# Shaping a minibinder to a Yersiniaceae antirestriction protein

The target is an antirestriction protein from Yersiniaceae, or possibly one domain of it. Its site combines largely hydrophobic helix surfaces with neighbouring strands and polar loops.

Target sequence: MNQHRDTETNGLTATLVSDAQRIHFWPRYFGQVPKWALIEPQIFRWLDRLCDDYHGDFWDFYTLPNGGAFMVPGTEQDYVLFNALNGNGATVSREAAGITACLMTYSHCAC

Starting binder, a helical chain of 80 residues: MSKKEIKILEEFFIKRMGTKNFSPEELKALIKILGGSIPRALEYLFIKVDYSEKFVKFLINNFPDLKELIEKAAKKAKNQ

The predicted pose of the binder on its target:
């Protein structure tokens, strides 16, 4: 019995976007979102704001089978997130850091 | 996505961005594309990548309007 394995379904498997497809990522998946061309730089700015040790990086882009997408910082390390506005913090994986920055950006997409 | 999840995401985008900033068509696109990503990314994150009670609390404090979605994904991961 494989009770400790994560359930592997198409809905739970993230796919890394290849180097050749990166230029198409934003317009293909987000082209109908208002001001989609600003999403990527805002994600970088949110991680800068949340993480004192982050100083820029190459990011990996991921897609999900349901058409969702997110991006994560490329350096394999733990990230110490802190939101000074509410005083909350957590130490997280690079995937959690990236998804948090995406959520912050998605919630402020009107800029 | 369930009808309840759609309503939560509608309120999230309207509250955070304001209705005067988006046509109904733009709001529909936001919910379909960005909103559809949110529950799936949380489920993936908590089940396959990174789960801690402190991180769940961090997300709920930053996104209280998504609390039900975050707790649902966290409960699913916790019961694995």
């Amino acid at each position: 019995m494989n009770q400790h394995r994560d359930t592997e379904t198409n809905g739970l498997t993230a796919t890394l976007v290849s180097d050749a497809q990166r230029i198409h990522f934003w317009p293909r998946y987000f082209g109908q979102v208002p001001k989609w061309a600003l999403i990527e730089p805002q994600i970088f700015r949110w991680l800068d704001r949340l993480c004192d040790d982050y100083h820029g990086d190459f990011w990996d882009f991921y897609t999900l089978p349901n058409g969702g997408a997110f991006m994560v910082p490329g350096t394999e390390q733990d990230y110490v997130l802190f939101n000074a506005l509410n005083g909350n913090g957590a130490t997280v994986s690079r995937e959690a850091a990236g998804i948090t920055a995406c959520l912050m950006t998605y919630s402020h997409c009107a800029c | 996505m369930s009808k309840k999840e759609i309503k939560i995401l509608e309120e999230f985008f309207i509250k955070r961005m304001g209705t005067k900033n988006f046509s109904p068509e733009e709001l529909k696109a936001l919910i379909k594309i960005l909103g559809g990503s949110i529950p799936r990314a949380l489920e993936y994150l908590f089940i396959k990548v990174d789960y801690s009670e402190k991180f769940v609390k961090f997300l709920i404090n930053n996104f209280p309007d998504l609390k039900e979605l975050i707790e649902k994904a966290a409960k699913k991961a916790k019961n694995q």

The binder's second helix runs across the site, meeting target Phe30, Phe70, Ile99 and Leu103. Its first helix lies beside target Ser107, and its third reaches target Leu81, Asn83 and Ala90.

All structures and outcomes here are predictions, with no measured affinities behind them. Each variant is made from, and compared with, the running best, initially the starting binder. Residues belong to the binder unless labelled as the target's.

## p.Phe12Tyr + p.Asn62Gln + p.Phe63Leu

Phe12 rests against target Ser107, Asn62 hydrogen-bonds to target Asn83 and Asn86, and Phe63 touches target Leu103 and Met104. The variant scores far above the start and becomes the running best.

Tyr12 adds a hydrogen bond to the target Ser107 backbone, Gln62 keeps the bond to target Asn83, and Leu63 retains target Met104. The new hydroxyl may help, but its contribution is not isolated.

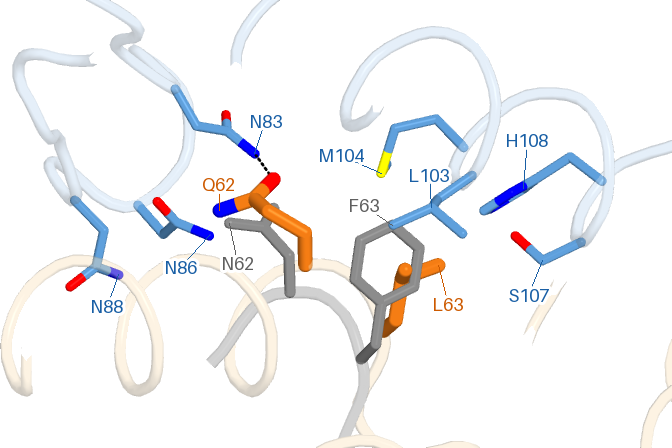
Changes p.Asn62Gln + p.Phe63Leu near target Asn83, Asn86 and Met104, with old side chains gray, new ones orange and target residues blue. Throughout, dashed lines are the polar contacts of just the one model drawn; the text counts only contacts that most of the models share.

## p.Arg40Met + p.Phe55Trp

Arg40 grazes target Leu64 and Asn66, while Phe55, in the third helix, sits against target Val92 and Ala96. The pair is predicted to be strongly deleterious. No reliable binding arrangement emerges, so crowding by the larger tryptophan is only a possibility.

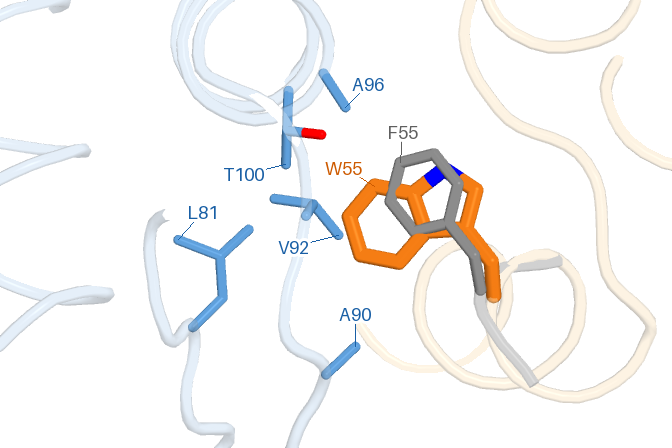
Change p.Phe55Trp beside target Val92 and Ala96.

## p.Ile33Asn + p.Arg40Met + p.Lys48Tyr + p.Phe58Thr

Ile33 meets target Phe30, Gln32 and Val33; Arg40 skims target Asn66; Lys48 touches target Leu12; and Phe58 covers target Leu81 and Asn88 through Ala90. This variant scores far below the running best and cannot be placed with confidence. Swapping two hydrophobic contacts for small polar groups plausibly contributes.

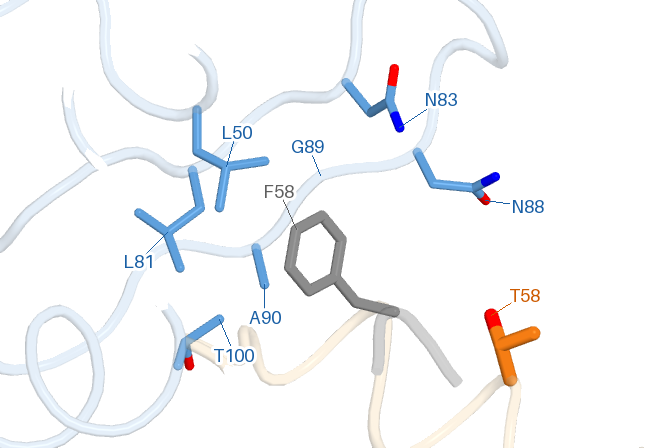
Change p.Phe58Thr, overlaid on the earlier pose, near target Leu81 and Ala90.

## p.Arg16Tyr

Arg16, in the first helix, leans on target His108. Its replacement is predicted to be deleterious. Tyr16 finds no lasting partner, and the distant Asp50 loses its hydrogen bond to the target Ser93 backbone, suggesting a shift in how this binder sits.

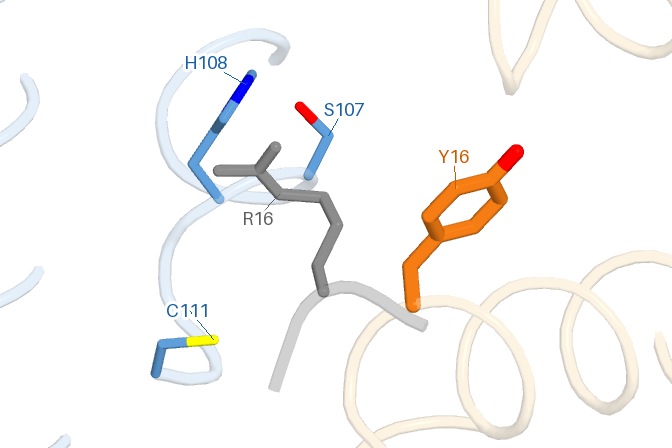
Change p.Arg16Tyr near target Ser107, His108 and Cys111.

## p.Leu34Tyr + p.Ala41Leu + p.Val49Ile + p.Asn61Lys

Leu34 contacts target Phe30, Val33, Tyr106 and Cys109, whereas Ala41 scarcely reaches the target. Val49 meets target Glu95 and Ala96, and Asn61 hydrogen-bonds to target Asn88. Predicted to be beneficial, the four changes are carried forward.

Leu41 now reaches target Phe70, Leu103 and Tyr106, and Ile49 keeps valine's partners. Tyr34 only brushes target Tyr106, and Lys61 touches target Asn88 without the bond. Filling hydrophobic space at position 41 may outweigh these losses, though the changes are not separated.

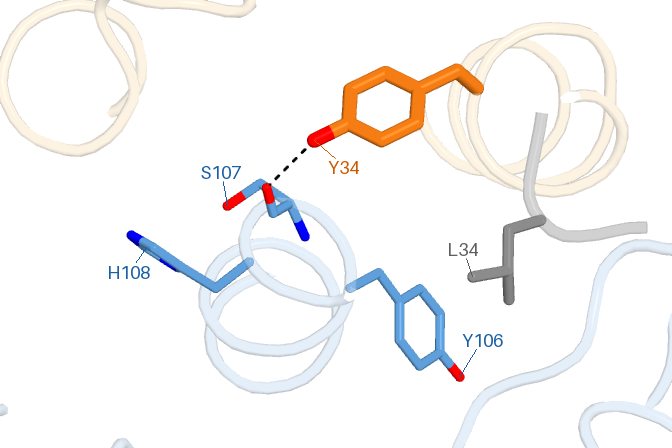
Change p.Leu34Tyr near target Tyr106, with the old binder overlaid on the new pose.

## p.Lys72Leu

Lys72, in the fourth helix, makes no consistent contact with the target. The variant scores above the running best and replaces it.

Leu72 also stays off the interface, although Arg40 gains contacts with target Asn66 through Gly68. Local contacts do not explain the gain; an effect on the binder's own fold is possible.

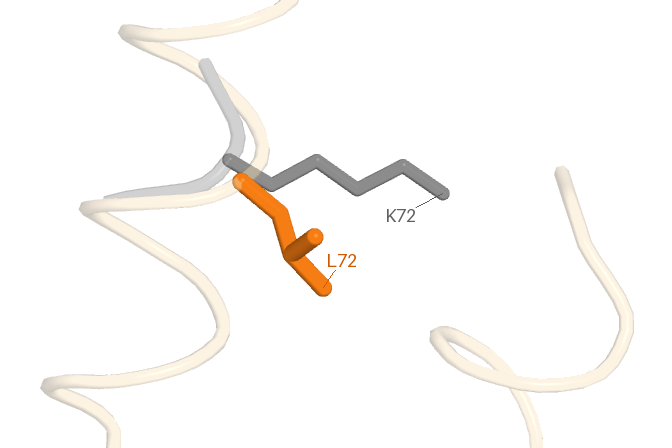
Change p.Lys72Leu, with no target residue near enough to draw.

## p.Ile38Val + p.Gln62Asn + p.Gln80Asn

Ile38 lies against target Leu103, Tyr106 and Ser107, Gln62 hydrogen-bonds to target Asn83 and Asn86, and the terminal Gln80 grazes target Arg5. Shortening all three is predicted to be deleterious.

Asn62 keeps both bonds, but Val38 loses target Ser107 and Asn80 disengages. The first helix also loses contacts with target Ser107 and Cys109, so looser packing there may be responsible.

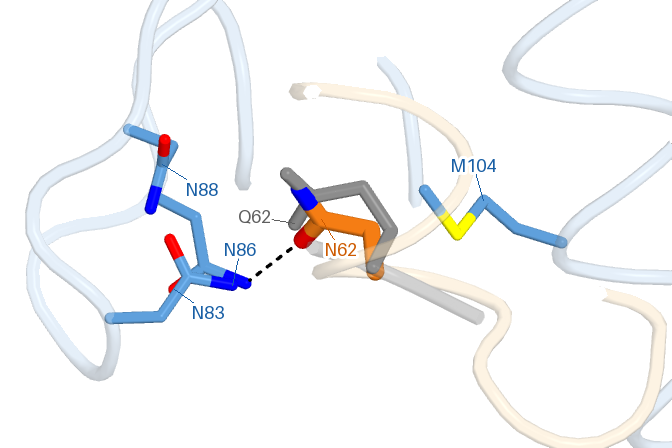
Change p.Gln62Asn beside target Asn83, Asn86 and Met104.

## p.Ile33Tyr + p.Leu45Val

On the second helix, Ile33 touches target Phe30, Gln32 and Val33, and Leu45 touches target Ala96 and Ile99. The pair scores above the running best and is kept.

Both new residues retain the same partners, leaving the gain unexplained by contacts. An aromatic ring beside target Phe30, or a smaller group over target Ala96, might fit more comfortably.

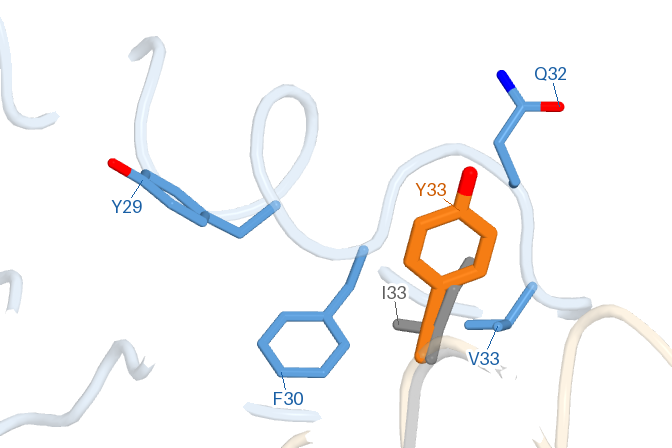
Change p.Ile33Tyr beside target Phe30, Gln32 and Val33.

## p.Arg40His + p.Phe58Thr + p.Leu63Met

Arg40 hydrogen-bonds to target Asn66 and lies along target Gly67 and Gly68. Phe58 covers target Leu81 and Asn88 through Ala90, and Leu63 meets target Met104. Together the changes are predicted to be deleterious.

Met63 adds target Leu103, but His40 retains only target Asn66, and Thr58 hardly reaches its patch. Target glycines leave flat, exposed backbone, which the shorter side chains probably cover poorly.

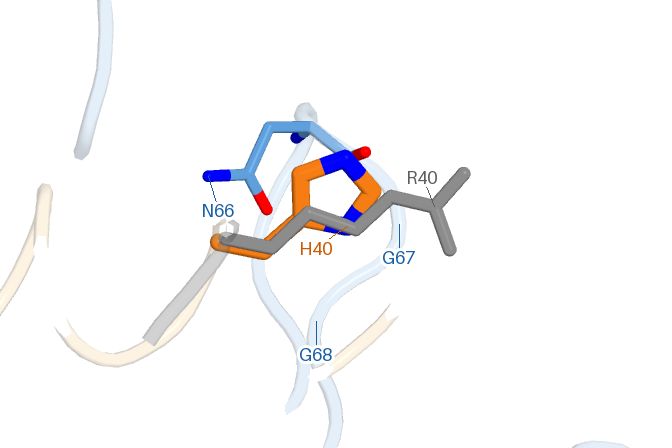
Change p.Arg40His beside target Asn66, Gly67 and Gly68.

## p.Tyr34Pro

In the running best, Tyr34 now nestles among target Phe30, Val33, Ile39, Tyr106 and Cys109. Proline scores below tyrosine here.

Pro34 loses target Ile39, and neighbouring Tyr33 trades target Gln32 and Val33 for target Tyr29. Proline is shorter and lacks a backbone amide hydrogen, so it may both leave space and distort the helix.

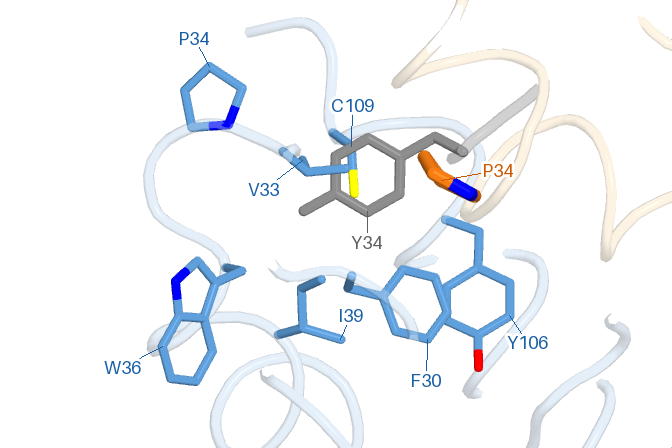
Change p.Tyr34Pro among target Phe30, Val33, Ile39 and Tyr106.

## p.Phe13Arg + p.Phe22Val + p.Tyr44Leu + p.Lys54Met

Phe13 and Lys54 make only glancing target contacts. Phe22, in a loop, meets target Pro34 and Cys111, while Tyr44 spans target Leu12, Ala14, Leu64, Phe70 and Ile99. The predicted effect is strongly deleterious.

Arg13 and Val22 hold no target partner, Met54 remains marginal, and Leu44 loses target Ala14 and Leu64. Reduced aromatic coverage of separate patches is a likely cause.

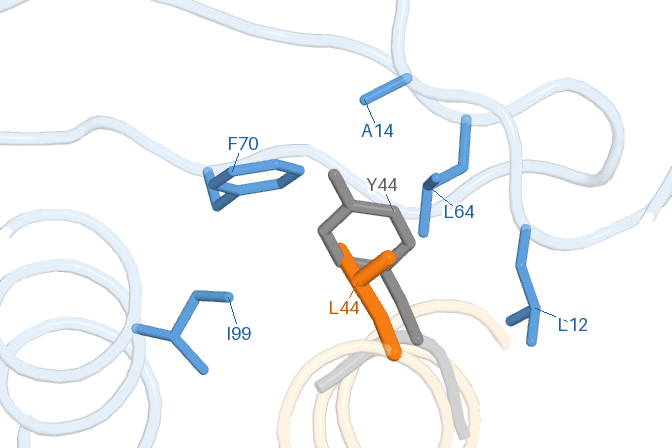
Change p.Tyr44Leu among target Leu12, Ala14, Leu64, Phe70 and Ile99.

## p.Tyr34Val + p.Gln62Glu + p.Leu63Phe

Tyr34 occupies the patch around target Phe30 and Tyr106, Gln62 bonds to target Asn83 and Asn86, and Leu63 touches target Met104. The variant scores far below the running best.

Without a dependable model of the complex, the cause is uncertain. Valine offers less surface, and glutamate replaces a hydrogen-bond donor with a negative charge.

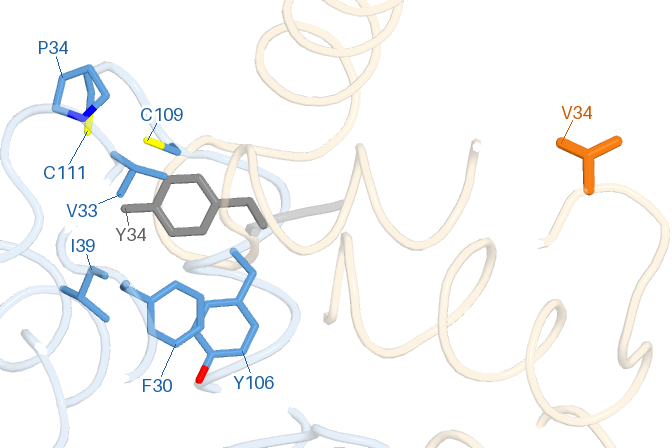
Change p.Tyr34Val, overlaid on the earlier pose, near target Phe30, Ile39 and Tyr106.

## p.Tyr44Lys + p.Phe58Gln

Tyr44 covers the hydrophobic patch around target Phe70, and Phe58 the one around target Leu81. Replacing both is predicted to be strongly deleterious, and the binder's position becomes uncertain. Charged and polar groups are costly to remove from water and probably suit these surfaces poorly.

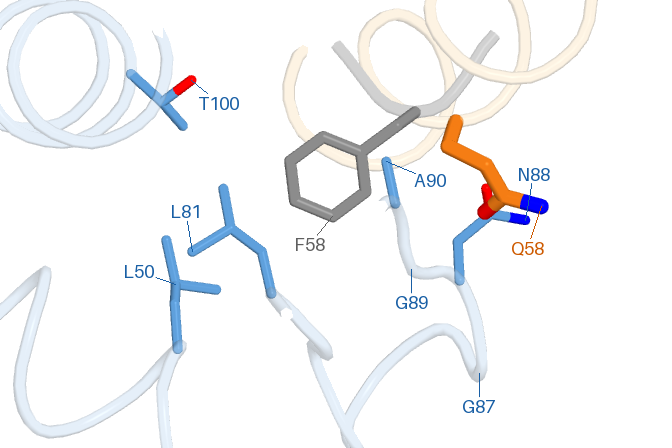
Change p.Phe58Gln, overlaid on the earlier pose, near target Leu81, Gly89 and Ala90.

## p.Tyr12Gly + p.Lys48Asp + p.Leu63Tyr

Tyr12 bonds to the target Ser107 backbone, Lys48 rests on target Leu12, and Leu63 on target Met104. This combination scores far below the running best, with no trustworthy placement. Glycine removes the bonding side chain, and both it and aspartate tend to destabilize helices, which may contribute.

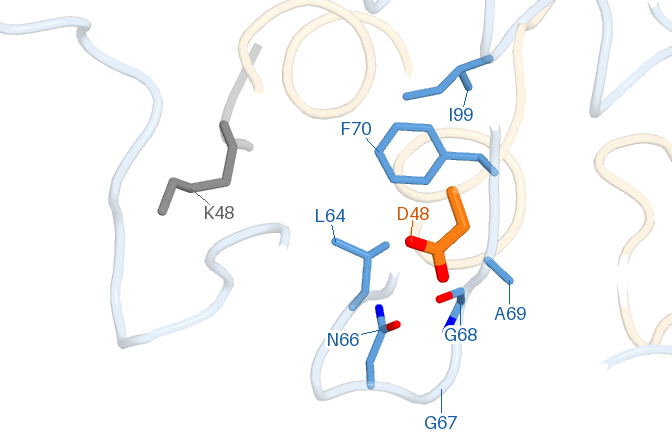
Change p.Lys48Asp, overlaid on the earlier pose, with target Leu64, Phe70 and Ile99.

## p.Arg16Tyr in a new background

Arg16 now hydrogen-bonds to the target Ser107 backbone. This time tyrosine is predicted to be neutral, and the running best stands.

Tyr16 again lacks a lasting partner, but Lys48 gains a bond to the target Thr9 backbone, perhaps compensating. The cost of this change appears to depend on the surrounding design.

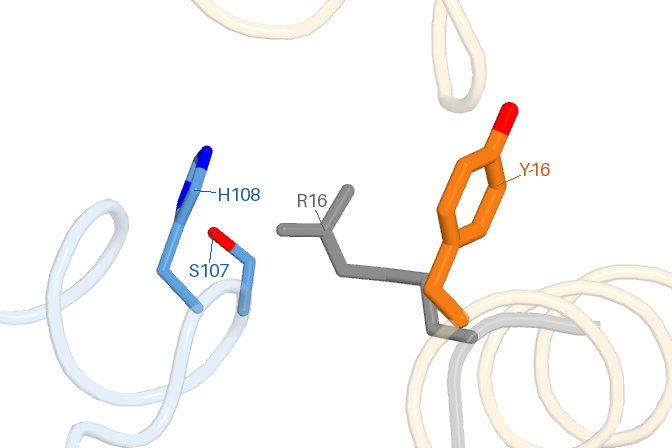
Change p.Arg16Tyr near target Ser107 and His108.

## p.Tyr34Leu + p.Val45Leu + p.Ile49Val + p.Gln62Asn

These changes restore four starting residues. Tyr34 sits in the patch around target Phe30, Val45 meets target Ala96 and Ile99, Ile49 touches target Glu95, and Gln62 bonds to target Asn83 and Asn86. The reversion scores below the running best.

Leu34 misses target Ile39 and Cys109, while the other three largely keep their partners. Shorter reach at position 34 may matter, as may the loss of Arg16's bond to target Ser107.

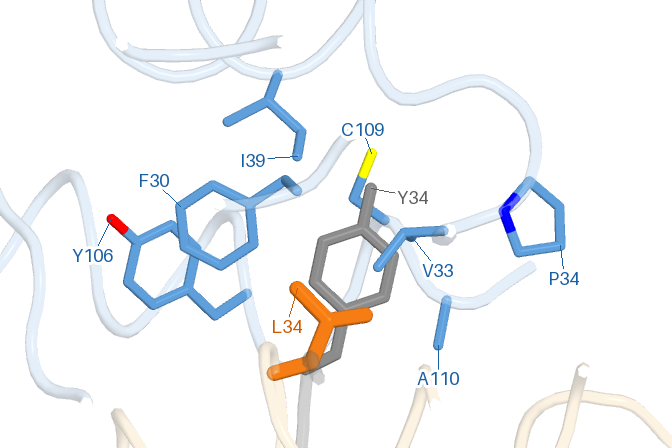
Change p.Tyr34Leu among target Phe30, Ile39, Tyr106 and Cys109.

## The resulting design and the target's preferences

The overall best is the variant made by p.Ile33Tyr + p.Leu45Val. It also inherits p.Phe12Tyr + p.Leu34Tyr + p.Ala41Leu + p.Val49Ile + p.Asn61Lys + p.Asn62Gln + p.Phe63Leu + p.Lys72Leu. It scores far above the start, with a confidently predicted interface.

Final sequence: MSKKEIKILEEYFIKRMGTKNFSPEELKALIKYYGGSIPRLLEYVFIKIDYSEKFVKFLIKQLPDLKELIELAAKKAKNQ

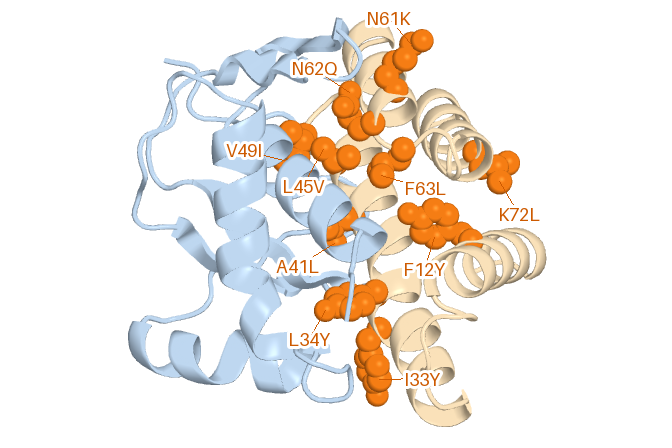
The final complex, with the target pale blue, the binder pale orange and side chains that differ from the start as orange spheres.

The predictions favor a broad hydrophobic face on the second helix: tyrosines at 33 and 34 around target Phe30, leucine at 41 against target Phe70 and Leu103, tyrosine at 44 near target Leu12 and Leu64, and aliphatic residues at 38, 45 and 49. On the third helix, they favor keeping Phe55 over target Val92 and Phe58 over target Leu81.

Around this core, the favored design offers hydrogen-bonding side chains: Tyr12 to target Ser107, Arg40 to target Asn66, and Gln62 to target Asn83 and Asn86. Leucine is preferred to lysine at 72, away from the interface.

The predictions disfavor proline at 34 and combinations that shrink interface aromatics or make them polar. Most of these preferences come from grouped changes, so the overall pattern is firmer than any single assignment.